The target is a bacterial protein annotated as an ADP-ribosyl-(dinitrogen reductase) hydrolase. Its binding site combines the edge of a strand, a hydrophobic patch, the first residues of the chain and a helix bearing acidic side chains.

Target sequence: MAVYISPAVKKKIEEKHCLTLDEVYEAISGRLAGFLEDIREQHKSDPPTLWFIGSTDFGKLVKIAFIFKDGTMIIRTAYEANHRELAIYKKYA

The starting design is an 88-residue minibinder: NFRLAGEDGGLRALERMMEAIREFVDGLRPKIYRLVAANETDDFSEIEAELRKEVRRFVGDQPGLISLGMNIVKKHMRQIRAELRAQQ

Predicted structure:
Amino acid sequence: MAVYISPAVKKKIEEKHCLTLDEVYEAISGRLAGFLEDIREQHKSDPPTLWFIGSTDFGKLVKIAFIFKDGTMIIRTAYEANHRELAIYKKYA
Amino acid sequence: NFRLAGEDGGLRALERMMEAIREFVDGLRPKIYRLVAANETDDFSEIEAELRKEVRRFVGDQPGLISLGMNIVKKHMRQIRAELRAQQ
């Protein structure tokens, strides 16, 4: 399995963040640059949480946070990126 | 407090696979066009099933990668449907 979204994460993305799974897969396919790692102490994990911003088919900018383990992108959350996150992504990715 | 993800070989392989899937599906566009243009109903499920077999053949039995490929297929289908409607 190269991309995995658990039922709990699916529910959160759809209900809390108001994105469809189609939009999530569109944003993965529409990734705009590289992957970033959050190195802040409060976000430390093993494996580390990575993220990127992708554009959906209709131009929505979506931040996707994931863990990469055993050849699989395990989605942790996805939501519409804010201006600060987009600026960070443009600067470092 | 953020940095470019490093030199994990598995992550780079995933990136290359995602790019390969995009290139593969983009190469299917002539076939997608022919199938959509010949479809006489509002039901595209048979076309999607056929194209899903093409994606599965390319990526193997990997549901997440199949889903990624099928999202690109559906994007092409929507674009082609819009193009065909504009020609009427």

The binder's opening segment forms backbone hydrogen bonds with target F35, E37 and I39. Its first helix covers target I28, F35, L50, F66, F68 and M73, while its third helix runs from target M1 past Y25 to E26 and D57. All structures and binding outcomes here are predicted by computation, with none measured in a laboratory. Each mutant is made from, and compared with, the current lead, initially the starting design.

Problem: Would you keep or drop Q62D, a replacement in the loop before the binder's third helix?

Solution: Keep it; predicted binding improves greatly, and this mutant becomes the current lead. Glutamine only grazes target M1 and A2, whereas aspartate rests against A2 and hydrogen bonds to the backbone of V3. Its short side chain probably anchors the start of the target chain by accepting a bond from a backbone NH. Binder L14 and M17 also gain contact with target M1, and L14 with target F35.

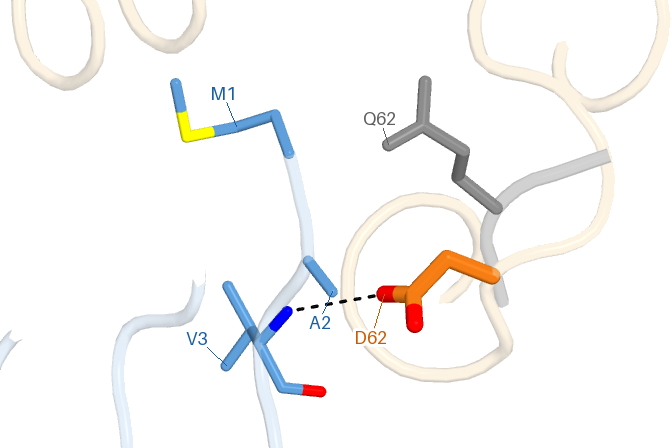
Q62D beside target M1, A2 and V3, with the old side chain gray, the new one orange and target residues blue. Here and below, any dashes link polar atoms that lie close in one sampled model; a bond that most other predictions lack is treated as absent in the text.

Problem: Does S67F, in the binder's third helix, compromise binding relative to the current lead?

Solution: Yes, predicted binding weakens, so serine stays. Serine lies against target Y25, and phenylalanine extends that contact to L21 and D22. The added contacts do not explain the loss, but they show that touching more of the target need not help.

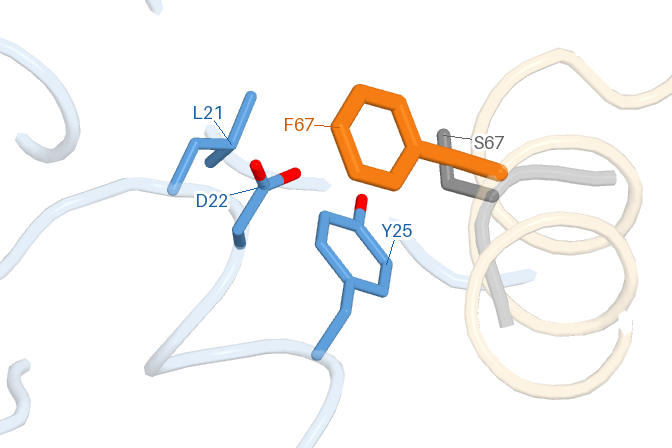
S67F with target L21, D22 and Y25.

Problem: What is the expected affinity change for F2Y, in the binder's strand?

Solution: None to speak of, and phenylalanine is retained. In the current lead it touches target Y92. Tyrosine also meets target D38, W51 and I88 and hydrogen bonds to R40. Either aromatic ring seems adequate, perhaps because the new bond merely repays the cost of taking a hydroxyl out of water.

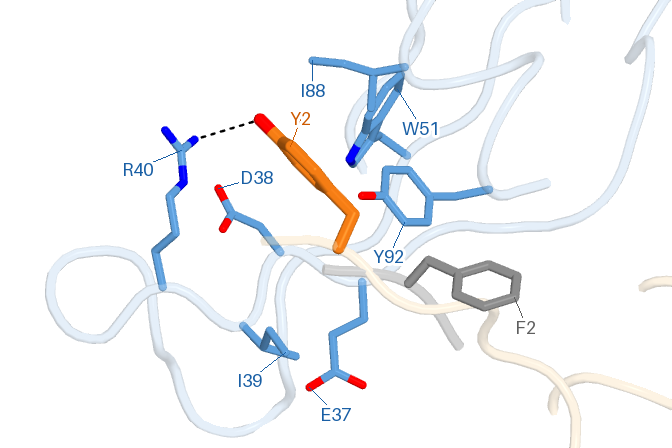
F2Y among target D38, R40, W51, I88 and Y92.

Problem: Can you tell what the binder loop replacement D62V does to affinity for the target?

Solution: It lowers predicted affinity sharply, and aspartate stays. The mutant has no reliable bound arrangement, so its contacts cannot be read. Valine's side chain cannot form the hydrogen bond to the backbone of target V3, which is a likely cause.

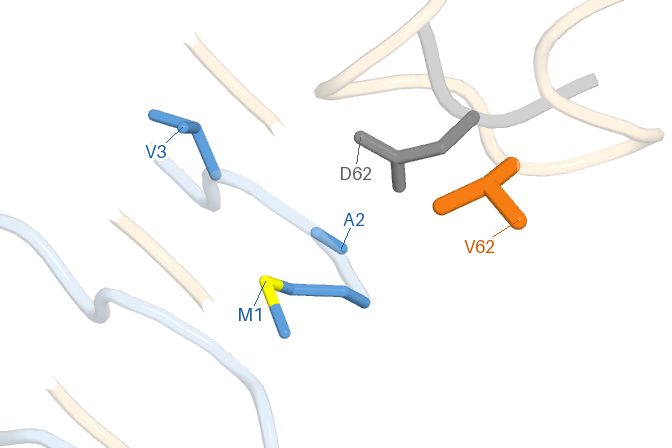
D62V near target M1, A2 and V3.

Problem: Would you keep or drop D62L, with leucine at the same binder position?

Solution: Drop it; modelled binding suffers badly, again without a dependable placement on the target. Leucine resembles aspartate in shape but lacks its oxygen atoms. Taken with glutamine and valine, this suggests that the position needs a hydrogen bond acceptor with a short reach, and possibly the negative charge too.

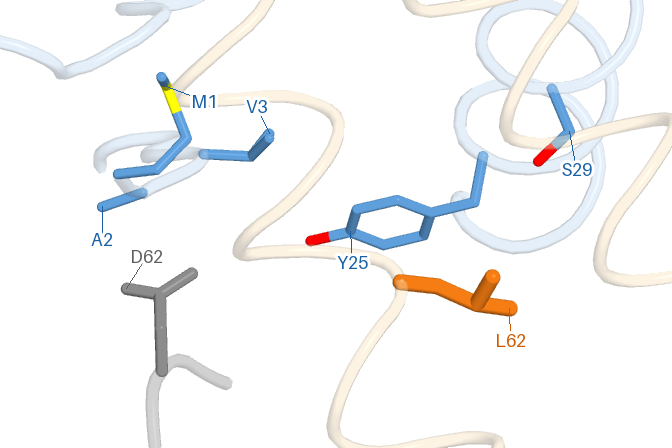
D62L laid onto the earlier design's pose, with target M1, A2, V3, Y25 and S29.

Problem: Does L65A, early in the binder's third helix, compromise binding?

Solution: Yes, the predicted loss is large, and leucine remains. Leucine nestles against target M1 and A2, while alanine scarcely reaches A2. Binder L14 and M17 also lose target M1, and binder L14 and D62 form new contacts nearby. Leucine's bulk seems to hold the end of the target chain in place for its neighbours.

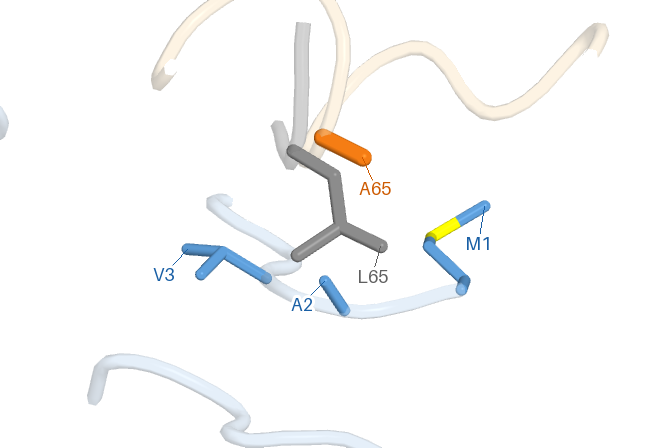
L65A beside target M1, A2 and V3.

Problem: What affinity change would you expect from K74L, farther along the binder's third helix?

Solution: Essentially none is predicted, so lysine stays. Neither side chain makes lasting contact with the target in this comparison, which probably leaves the added hydrophobic surface with nothing to cover.

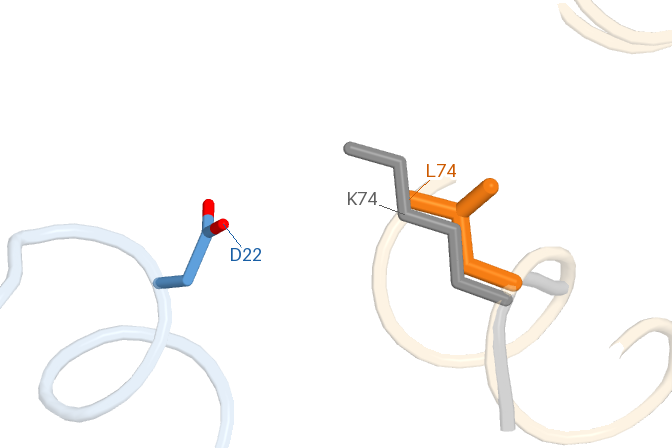
K74L with target D22.

Problem: What does K75R, at the next binder position, do to affinity?

Solution: It leaves computed affinity about the same and is not carried forward. Lysine already lies against target D57, and arginine adds a salt bridge to it. Charge pairs near a protein surface compete with water, which may be why this one brings no clear benefit.

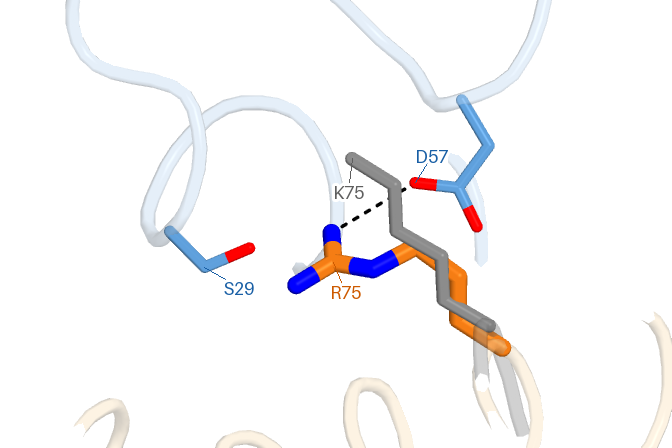
K75R near target S29 and D57.

Problem: Would you keep or drop R22K, in the binder's first helix?

Solution: Either way; predicted binding hardly shifts, and the current lead retains arginine. Arginine donates a hydrogen bond to the backbone of target S29, whereas lysine finds no consistent partner. That bond appears dispensable, so bonds to the target backbone are probably not all of equal worth.

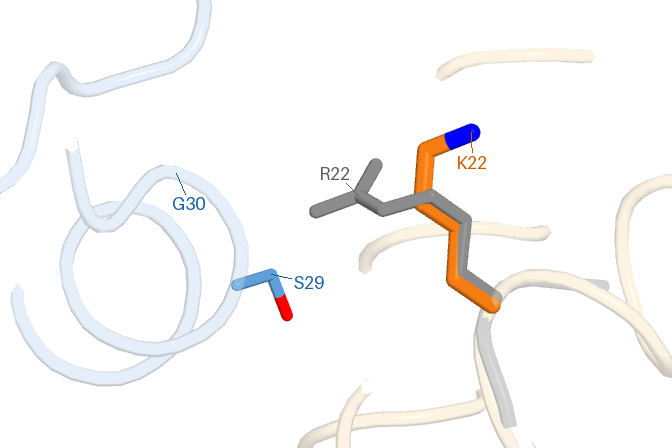
R22K beside target S29 and G30.

Problem: Does M18F, also in the binder's first helix, compromise binding?

Solution: No, it is a predicted improvement, and this mutant becomes the current lead. Methionine contacts target I28, while phenylalanine spans V3, I28 and M73. A rigid, nonpolar ring plausibly suits this hydrophobic patch and gives up less freedom of movement on binding than flexible methionine does.

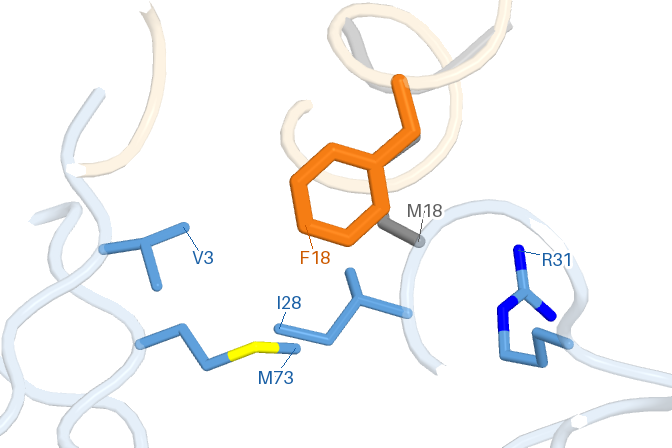
M18F among target V3, I28, R31 and M73.

Problem: What is the expected affinity change for F18H, which puts a different ring at that binder position?

Solution: A large decrease, so phenylalanine stays. Its fit against target V3, I28 and M73 gives way to a complex too uncertain to interpret. Histidine is polar, and burying its ring nitrogens among side chains that offer no good hydrogen bond partner is probably costly.

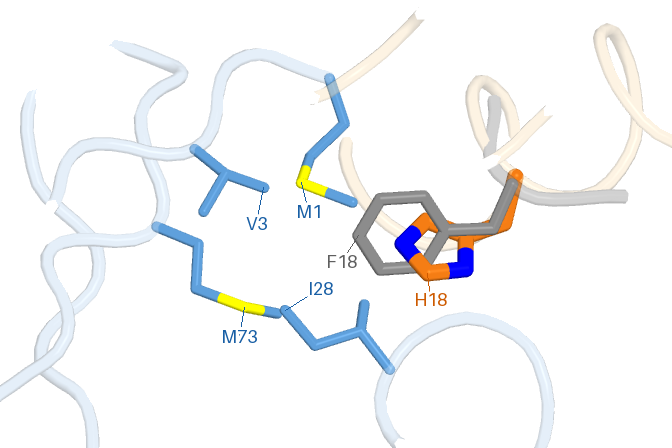
F18H with target M1, V3, I28 and M73.

Problem: Can you tell what E15D, in the binder's first helix, does to affinity?

Solution: It leaves predicted affinity much as it is, and glutamate is retained. Both acids form a salt bridge with target R31 and touch F35, although aspartate no longer lies along R31. Preserving the charge seems to matter more than preserving the length.

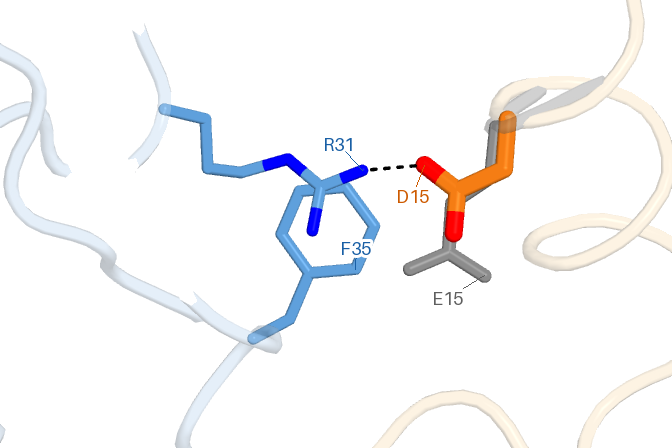
E15D beside target R31 and F35.

Problem: Would you keep or drop G64M, near the start of the binder's third helix?

Solution: Drop it; computed binding suffers severely. Glycine only brushes target V3 and Y25, and the methionine mutant cannot be placed with any certainty. The helix probably passes so close to the target that a long side chain has no room. Sparse contact does not always mean there is a cavity to fill.

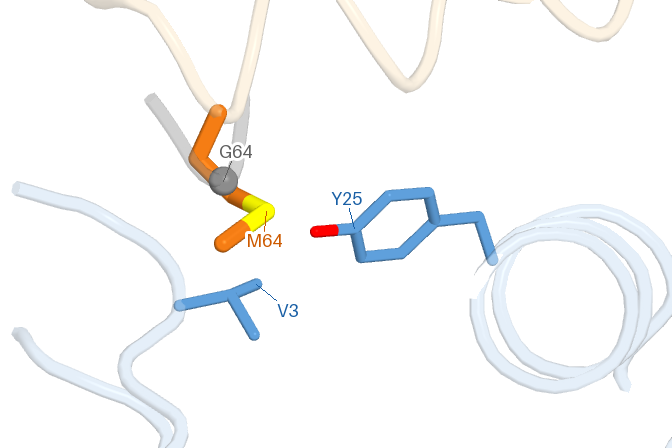
G64M with target V3 and Y25.

Problem: Does N71V, midway along the binder's third helix, compromise binding?

Solution: No, modelled binding improves, making this mutant the current lead. Asparagine touches target Y25 and hydrogen bonds to the backbone of D22. Valine gives up that bond and sits against target D22, Y25 and E26. Binder K74 also gains a salt bridge with target D22, and binder R78 meets target F58. A compact nonpolar side chain may let the helices settle together better.

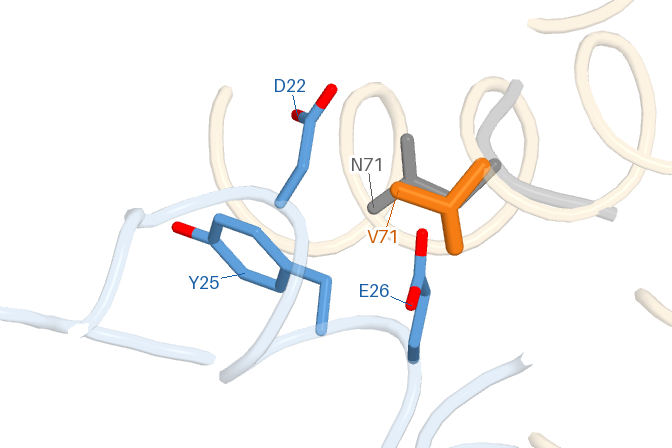
N71V against target D22, Y25 and E26.

Problem: What affinity change would you expect from F18V, back in the binder's first helix?

Solution: Little or none is predicted, and phenylalanine remains. Valine only skims target I28 and S29, where the ring reaches V3, I28 and M73, so the contacts do not explain the tie. Across the residues tried here, nonpolar character and limited flexibility may count for more than size.

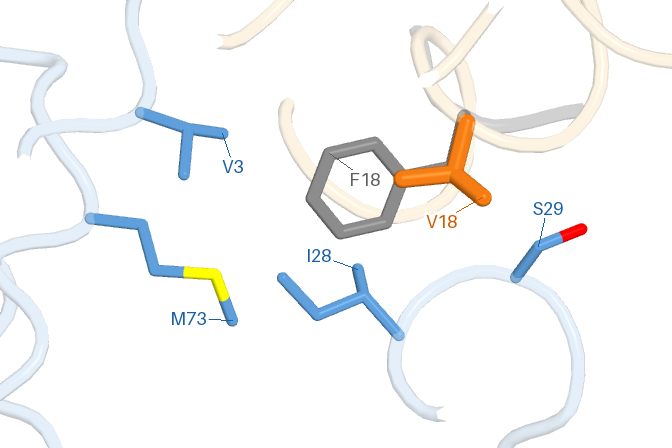
F18V near target V3, I28, S29 and M73.

Problem: What does L65M, in the binder's third helix, do to affinity?

Solution: It leaves expected affinity roughly unchanged, so leucine is kept. Methionine covers target M1 and A2 just as leucine does. The two are similar in volume and both nonpolar, which presumably lets them serve the same role.

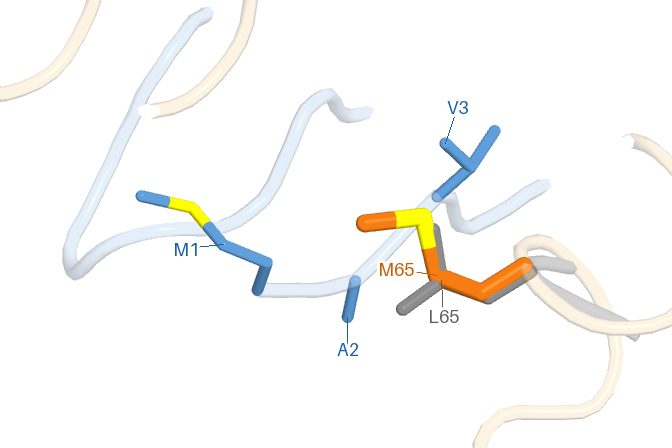
L65M beside target M1, A2 and V3.

Problem: Would you keep or drop L65Y, with tyrosine at that binder position?

Solution: Drop it; predicted binding suffers. Tyrosine keeps contact with target A2 but loses M1, as do binder L14 and M17, and binder L11 parts from target L50. New contacts, including binder D8 with target F68, do not compensate. Alanine and tyrosine both disturb the cluster around target M1, suggesting that a medium-sized side chain fits best.

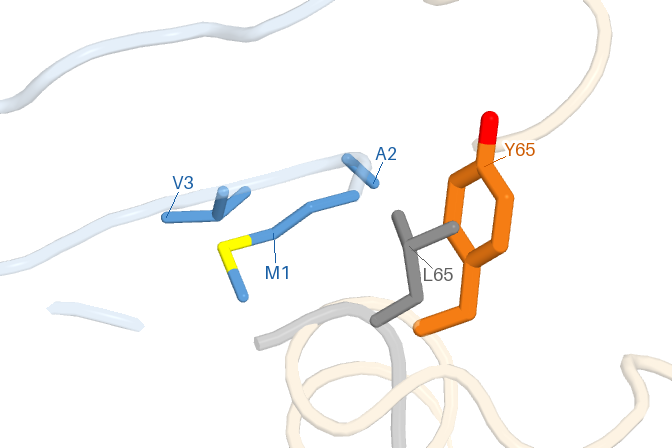
L65Y beside target M1, A2 and V3.

The best design overall carries Q62D, M18F and N71V. It is predicted to bind far better than the starting design, and its interface is modelled with confidence.

Final sequence: NFRLAGEDGGLRALERMFEAIREFVDGLRPKIYRLVAANETDDFSEIEAELRKEVRRFVGDDPGLISLGMVIVKKHMRQIRAELRAQQ

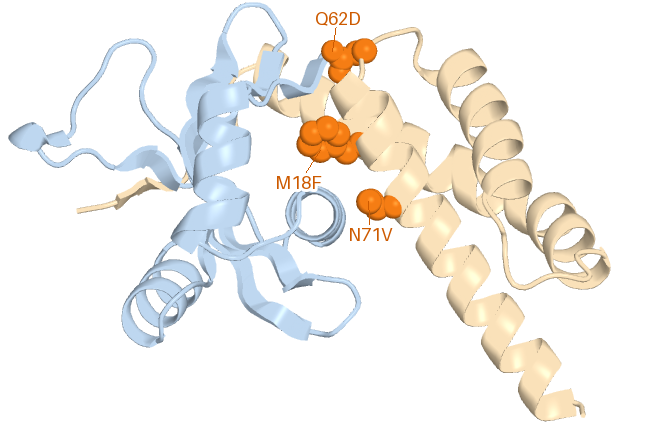
The whole final complex, with the target pale blue, the binder pale orange and the side chains that differ from the start as orange spheres.

The predictions favor a binder that secures the start of the target chain. Aspartate at binder position 62 bonds to the backbone of target V3, leucine or methionine at 65 covers target M1 and A2, and glycine at 64 appears to allow a close approach. Binder position 18 does best with phenylalanine or valine facing target I28, and position 71 with valine against the target helix around Y25. The strand pairing and binder L11's place in the hydrophobic patch appear in both the starting and final designs, though no mutant tests their removal.

There is more latitude at binder positions 2, 15, 22 and 75, where similar side chains give similar predicted binding. The predictions argue against nonpolar replacements at binder position 62, a long side chain at 64, a tiny or large aromatic one at 65, a bulky ring at 67 and a polar ring at 18.